The starting design is an antibody Fv that sits against a helical surface of FliS, a flagellar export chaperone from Bacillaceae.

Target: MIYQKTPQQITALLYEAGLNQFDQAETFLKKGNFAEANRAMQKINDITERLGAGLNYEAGIIADQLDHVYNFIADTVIEANLHKDAKRLADAKRLFQTIADAWNEALKHAPSKPAPRRQNAYEQNVFVEEQPKNTLETGK

Starting design: VH: QVQLQESGPGLVKPSQTLSLTCSFSGFSLSTSGMGVGWIRQPSGKGLEWLAHIYSDRPNSYNPSLKSRLTISKDTSKNQVSLKITSVTAADTAVYFCARFYNTLSGIDSWGQGTLVTVSS VL: DIQMTQSTSSLSASVGDRVTITCRASQSILMLLNWYQQKPGKAVKLLIYWADSLQSGVPSRFSGSGSGTDYTLTISSLQQEDFATYFCQQSSSPSWTFGQGTKLEIK

Co-folded model of the target and the binder:
Amino acid sequence: MIYQKTPQQITALLYEAGLNQFDQAETFLKKGNFAEANRAMQKINDITERLGAGLNYEAGIIADQLDHVYNFIADTVIEANLHKDAKRLADAKRLFQTIADAWNEALKHAPSKPAPRRQNAYEQNVFVEEQPKNTLETGK
Amino acid sequence: QVQLQESGPGLVKPSQTLSLTCSFSGFSLSTSGMGVGWIRQPSGKGLEWLAHIYSDRPNSYNPSLKSRLTISKDTSKNQVSLKITSVTAADTAVYFCARFYNTLSGIDSWGQGTLVTVSS
Amino acid sequence: DIQMTQSTSSLSASVGDRVTITCRASQSILMLLNWYQQKPGKAVKLLIYWADSLQSGVPSRFSGSGSGTDYTLTISSLQQEDFATYFCQQSSSPSWTFGQGTKLEIK
């Protein structure tokens, strides 16, 4: 599967891209470049929407929690953009970073090889331990 | 600097409406994302969240109590009020109001609480 | 609702001890876990937010850690003023829920 990314890999790339856009938005906001800050914050919201759209609500309450958190991040970034509020942007970034870190920690316990089981990463491994079919491997 | 103080009736008869007021200073509910919440603690028990009110967002209520709860604010007076209808002995508790910046953040300033007893 | 469990309701310790208080969530809470200190006659005080971030004005002997469902509060060297009840609370959902508390008593 060299040319096909797993749902977990796609989600990790979205977190990385989002954090890069947060860094750019903070930089542009500090410099007073509001046009580029606005562009970066719009990309953050696009990435957050893609993360939310990838949730499988049939996987249970962890999907509902992530949806709640993603909506909070999106709303906070919108407010930060409207008011050019660096503190709100930093709060949203910290939460986004916290989720990204928790995702990366969960990946350490996942199988080391891609598994073509489900296309939606949230169904298998986002902070919810399911029975053995969805289990994290210890990475041995 | 940030202070919150609860006031309430002390004693309420069953089936009546319990009304609580939170008076605060050192912050304003006109600040976007700022909120005040109500939490209660029955004697010898844990803490139970009741409701939030925000400067600029919809109120939230504990789903198990939502039909009995109404939260409101008077931003000019720096006050938040909570009403609980049809009270029973199960509503006997210490009631706290508290400030938060958003529901995902920690609850960073609490009042000292006010005891309400529901008794015939 | 997300159930928060503090397995130890009461813990005895001496001044100078290292103390660890645990909290378990019924499901992952995304490190959105806060710790509070409650003393009789005083307002509840936020100590740690988002699992490991120290609230302004809280002594550095307090620290938090954990991820997923399992979280800890650590007091590295217990002081006389630290004898209190400690609550964990999750904020990962719109409905805040609290652990039942751990009372830290002088030995």

All structures and binding effects here are inferred by computation, not measured. Binder residues carry a VH or VL label, and numbering runs sequentially along each chain rather than following an antibody scheme.

VL makes most of the contacts. Its first and third loops meet at FliS Gln65, the first also reaching FliS Leu95 and Thr98, while the second holds FliS Arg94. The third loop of VH rests against FliS His68, Val69 and Phe72. Each round makes one change to the working design, the best so far.

## Round 1: VL S92A

The S92A variant is predicted to form a looser complex than the starting design. VL Ser92, in CDR-L3, packs against FliS Gln65 and hydrogen-bonds to it. Alanine lacks the hydroxyl, and no reliable pose emerges, suggesting that this bond matters.

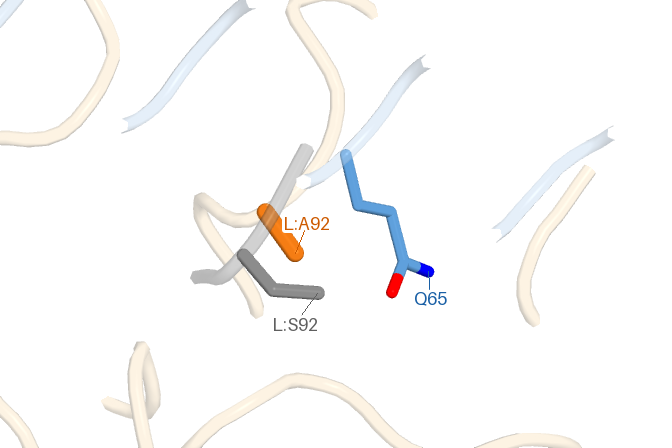
VL S92A beside FliS Gln65, with the old side chain gray, the new one orange and the target blue. Here and below, any dashes link polar atoms that lie close in one sampled model; only those that persist from model to model count as bonds in the text.

## Round 2: VL S53P

With S53P, predicted affinity is lower than the working design's. VL Ser53, in CDR-L2, hydrogen-bonds to FliS Arg94. Proline removes the hydroxyl and constrains the backbone. Either could hurt, but there is no dependable pose to tell them apart.

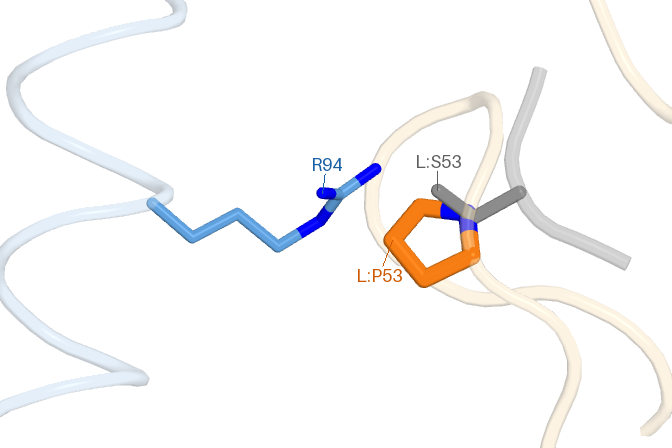
VL S53P with FliS Arg94.

## Round 3: VL Y49L

Y49L likely makes a poorer binder, according to the model. VL Tyr49 is a framework residue that only grazes FliS Arg94, and the leucine variant cannot be placed with confidence. So faint a contact explains little, though the ring may support the neighboring loops.

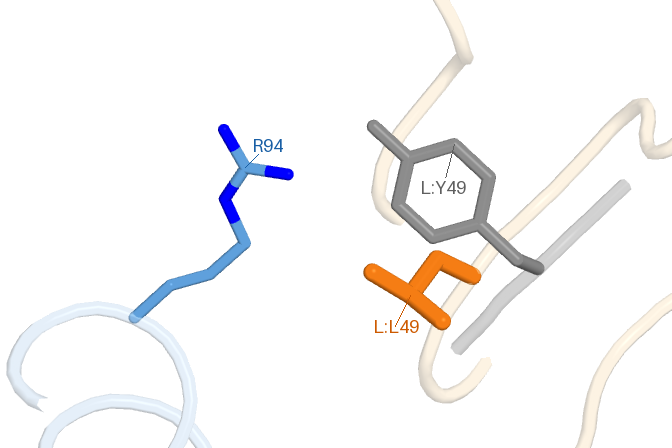
VL Y49L with FliS Arg94.

## Round 4: VL S53F

Modelled binding moves sharply downward after S53F. A bulky ring replaces the serine that bonds to FliS Arg94, and the pose becomes uncertain. Proline also lacks the hydroxyl but costs less, so crowding may add to the damage.

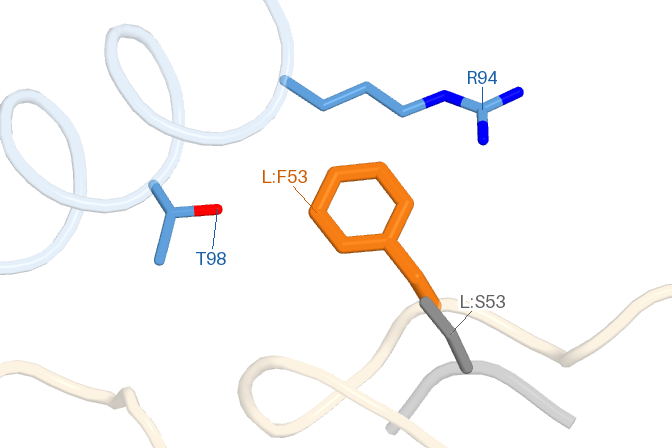
VL S53F with FliS Arg94 and Thr98.

## Round 5: VH T103Y

As a variant of the working design, T103Y is predicted to be a much weaker binder. VH Thr103, in CDR-H3, just brushes FliS His68, and tyrosine yields no trustworthy pose. Light contact need not mean spare room, and the ring may simply not fit.

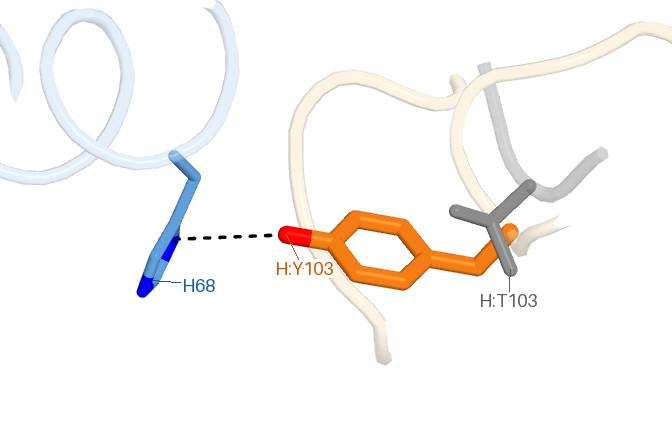
VH T103Y with FliS His68.

## Round 6: VL S92N

The S92N complex is computed to be far less tight than the working design's. Asparagine can form hydrogen bonds, yet no convincing pose shows it taking over serine's bond to FliS Gln65. Together with the alanine result, this suggests a need for both small size and a hydroxyl.

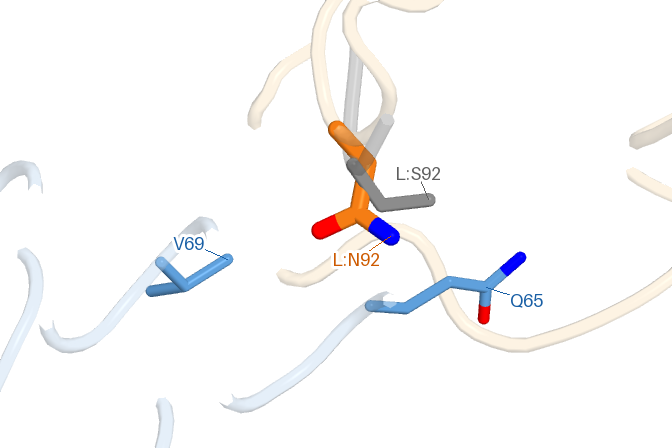
VL S92N with FliS Gln65 and Val69.

## Round 7: VH Y101F

Y101F leaves predicted affinity about the same. VH Tyr101 hydrogen-bonds to FliS Arg88, whereas phenylalanine packs against FliS Phe72 and Thr76. Contact with FliS Ile61 also passes from VL Gln27 to VL Leu30. New packing plausibly offsets the lost bond, and the tyrosine stays.

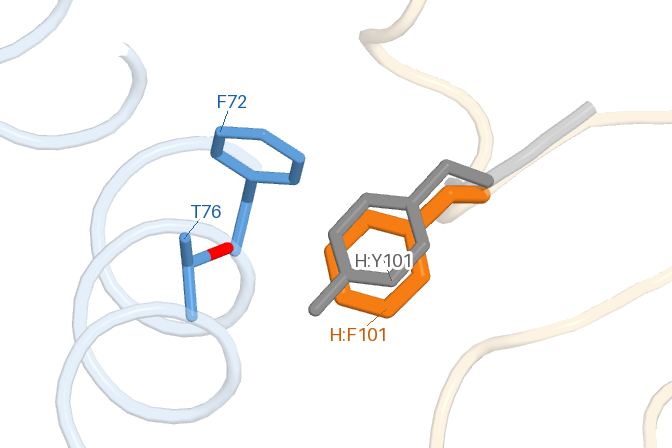
VH Y101F with FliS Phe72 and Thr76, the old binder laid onto the new pose.

## Round 8: VL S93K

S93K is expected to give a poorer binder. VL Ser93 makes only glancing contact with FliS His68, and the lysine variant has no well-defined pose. A long, positive side chain may be awkward here, but the contacts do not settle the cause.

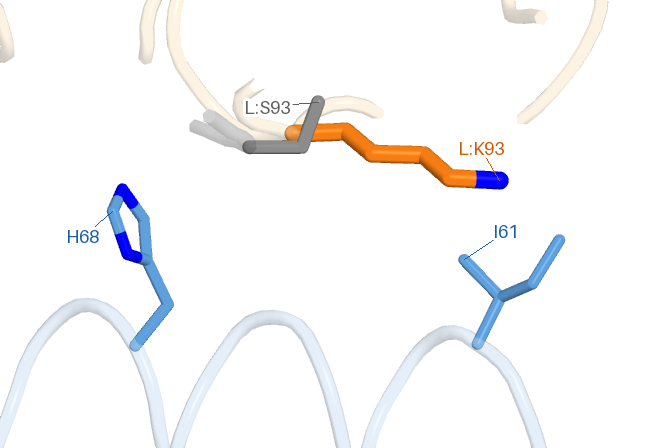
VL S93K with FliS Ile61 and His68.

## Round 9: VL M31L

Per the model, binding moves neither up nor down after M31L. VL Met31, in CDR-L1, lies against FliS Thr98, and leucine does likewise, while VH Tyr101 adds packing against FliS Arg88. The two hydrophobic side chains seem interchangeable, and the starting sequence remains the working design.

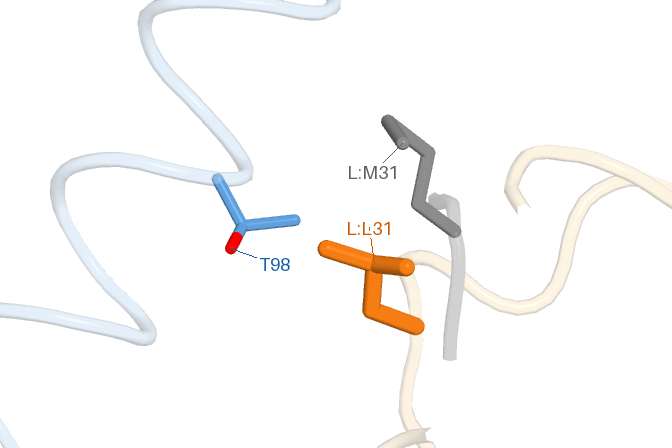
VL M31L with FliS Thr98.

## Round 10: VL P94R

The P94R variant is predicted to be a stronger binder. VL Pro94 rests against FliS His68. Arginine keeps that contact and, with a shift in pose, forms salt bridges to FliS Asp64 and Asp67. Its long, positive side chain reaches acidic groups that proline cannot pair with, which probably explains the gain. The change is carried forward.

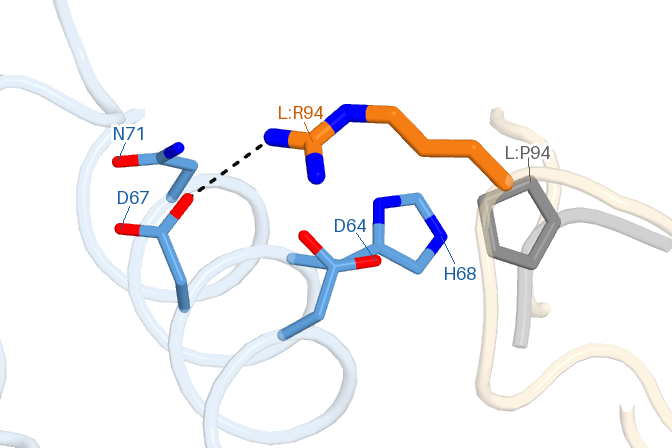
VL P94R with FliS Asp64, Asp67, His68 and Asn71.

## Round 11: VL I29L

The I29L complex is modelled as less tight than the new working design's. Both side chains only skim FliS Gln65, though the pose shifts and VL Leu30 gains packing against FliS Leu66. These contacts do not explain the loss. Isoleucine's branching may help shape CDR-L1.

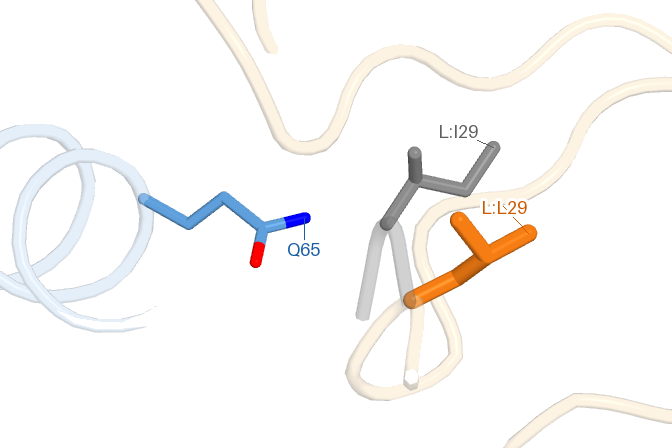
VL I29L with FliS Gln65.

## Round 12: VL S53T

Predicted affinity with S53T is similar to the working design's. Threonine keeps serine's hydrogen bond to FliS Arg94. A small polar residue appears to fit where proline and phenylalanine do not, but the extra methyl brings no clear benefit, so serine stays.

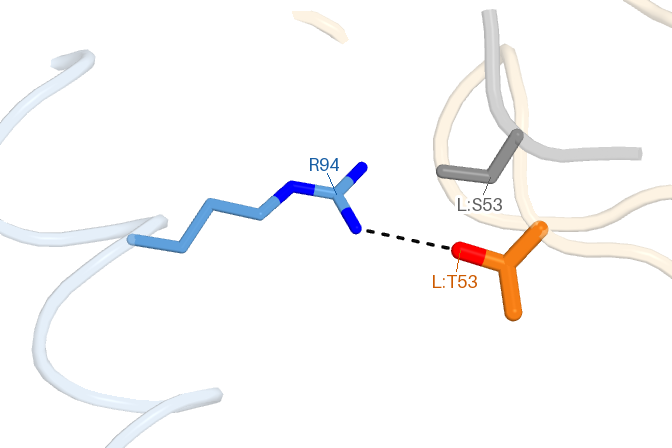
VL S53T with FliS Arg94.

## Round 13: VL S92A

Tried again, now alongside VL Arg94, S92A is expected to make a far poorer binder. The hydroxyl that bonds to FliS Gln65 is gone, and once more no reliable pose is found. The new salt bridges nearby apparently cannot stand in for it.

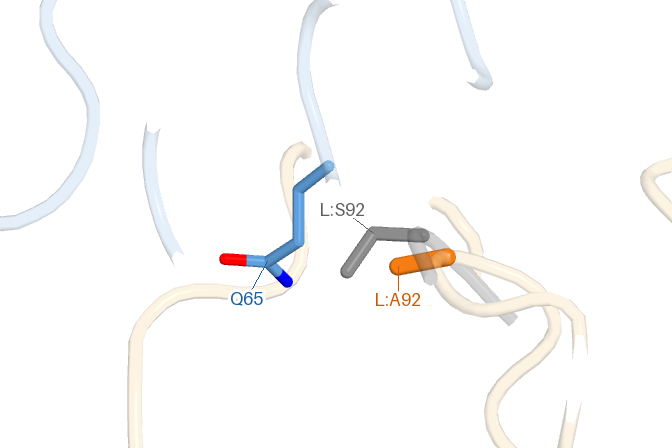
VL S92A with FliS Gln65.

## Round 14: VH S32Y

Computed binding stays about level after S32Y. VH Ser32, in CDR-H1, scarcely reaches FliS Glu79. In a shifted pose, tyrosine packs against FliS Asp75 and Glu79 and hydrogen-bonds to the former. The cost of displacing water from those acids may cancel the added contact. The change is not kept.

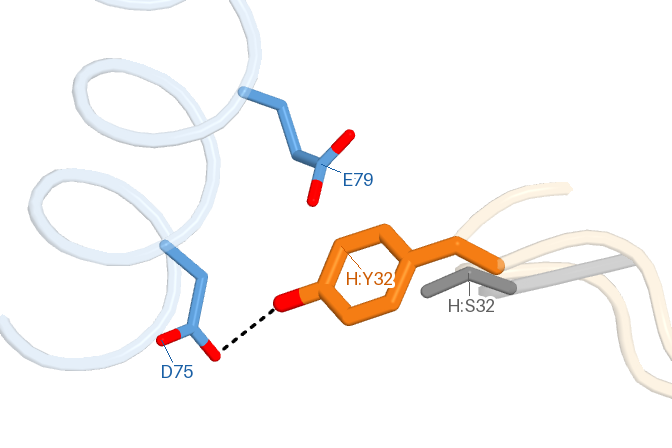
VH S32Y with FliS Asp75 and Glu79.

## Round 15: VL L30F

As a variant of the working design, L30F is a stronger binder by prediction. In the current pose, VL Leu30 only grazes FliS Leu66, Val69 and Thr98. With phenylalanine the pose shifts, and the ring settles against FliS Gln65, Leu66, Ile99 and Ala102. It likely fills this largely hydrophobic patch more completely, and it joins the working design.

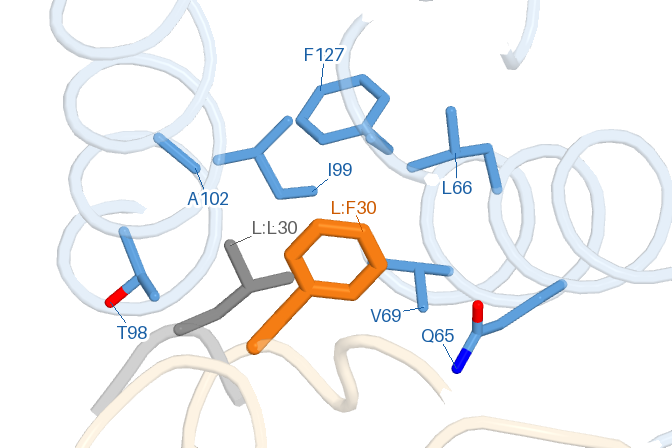
VL L30F with FliS Gln65, Leu66, Val69, Thr98, Ile99, Ala102 and Phe127.

## Round 16: VL S28K

The S28K complex is predicted to be about as tight as the working design's. VL Ser28 hydrogen-bonds to FliS Gln65 through the backbone, and lysine preserves that bond. This may be why the side chain matters little. Serine is retained.

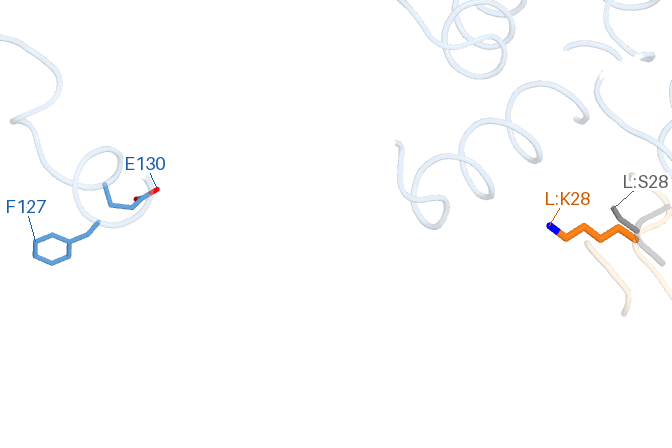
VL S28K with FliS Phe127 and Glu130.

## Round 17: VL M31D

With M31D, predicted affinity is far higher. Aspartate lies against FliS Thr98 as methionine does, so the differences appear elsewhere. VH Thr103 gains packing against FliS Phe72, VH Leu104 against FliS Asp91, and VL Phe30 against FliS Val69. Meanwhile VL Gln27 leaves FliS Ile61, and VL Ser53 loses its bond to FliS Arg94.

Since leucine here makes little difference, a negative charge near FliS Arg94 may be what helps, or a shorter side chain may let the Fv seat better. The aspartate shows no salt bridge, so the cause remains uncertain. The change is kept.

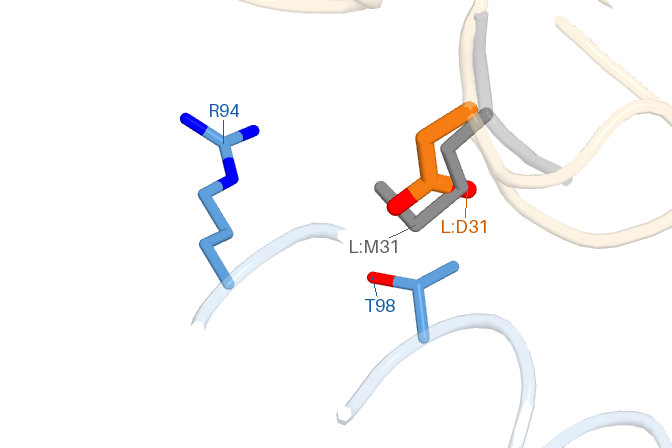
VL M31D with FliS Arg94 and Thr98.

## The final design and what FliS wants

The best design carries VL P94R, L30F and M31D. It is predicted to bind far better than the start, and its interface is modelled with confidence.

Final design: VH: QVQLQESGPGLVKPSQTLSLTCSFSGFSLSTSGMGVGWIRQPSGKGLEWLAHIYSDRPNSYNPSLKSRLTISKDTSKNQVSLKITSVTAADTAVYFCARFYNTLSGIDSWGQGTLVTVSS VL: DIQMTQSTSSLSASVGDRVTITCRASQSIFDLLNWYQQKPGKAVKLLIYWADSLQSGVPSRFSGSGSGTDYTLTISSLQQEDFATYFCQQSSSRSWTFGQGTKLEIK

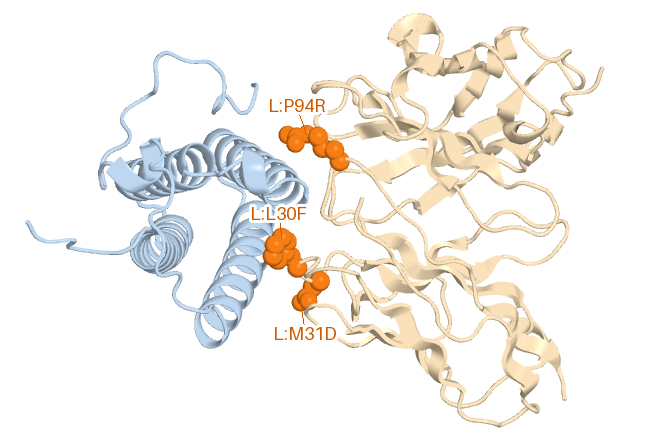
The final complex, with FliS pale blue, the binder pale orange and the side chains of VL P94R, L30F and M31D as orange spheres.

The predictions favor a binder centered on FliS Gln65, with a small hydroxyl at VL 92 and a backbone hydrogen bond from VL 28. Around that center, they favor arginine at VL 94 for FliS Asp64 and Asp67, an aromatic ring at VL 30 for FliS Leu66, Val69, Ile99 and Ala102, and aspartate at VL 31 beside FliS Thr98. VL Trp50 and Asp52 hold FliS Arg94, VL Leu32 covers FliS Leu95, and VH Asn102 and Leu104 meet FliS Phe72, though no round tests alternatives to these.

They also favor keeping VL 53 small and polar, even though its hydrogen bond appears dispensable. The substitutions to avoid are proline or phenylalanine there, alanine or asparagine at VL 92, lysine at VL 93, leucine at VL 29 or 49, and tyrosine at VH 103. Extra contact alone, as at VH 32, does not guarantee better predicted binding.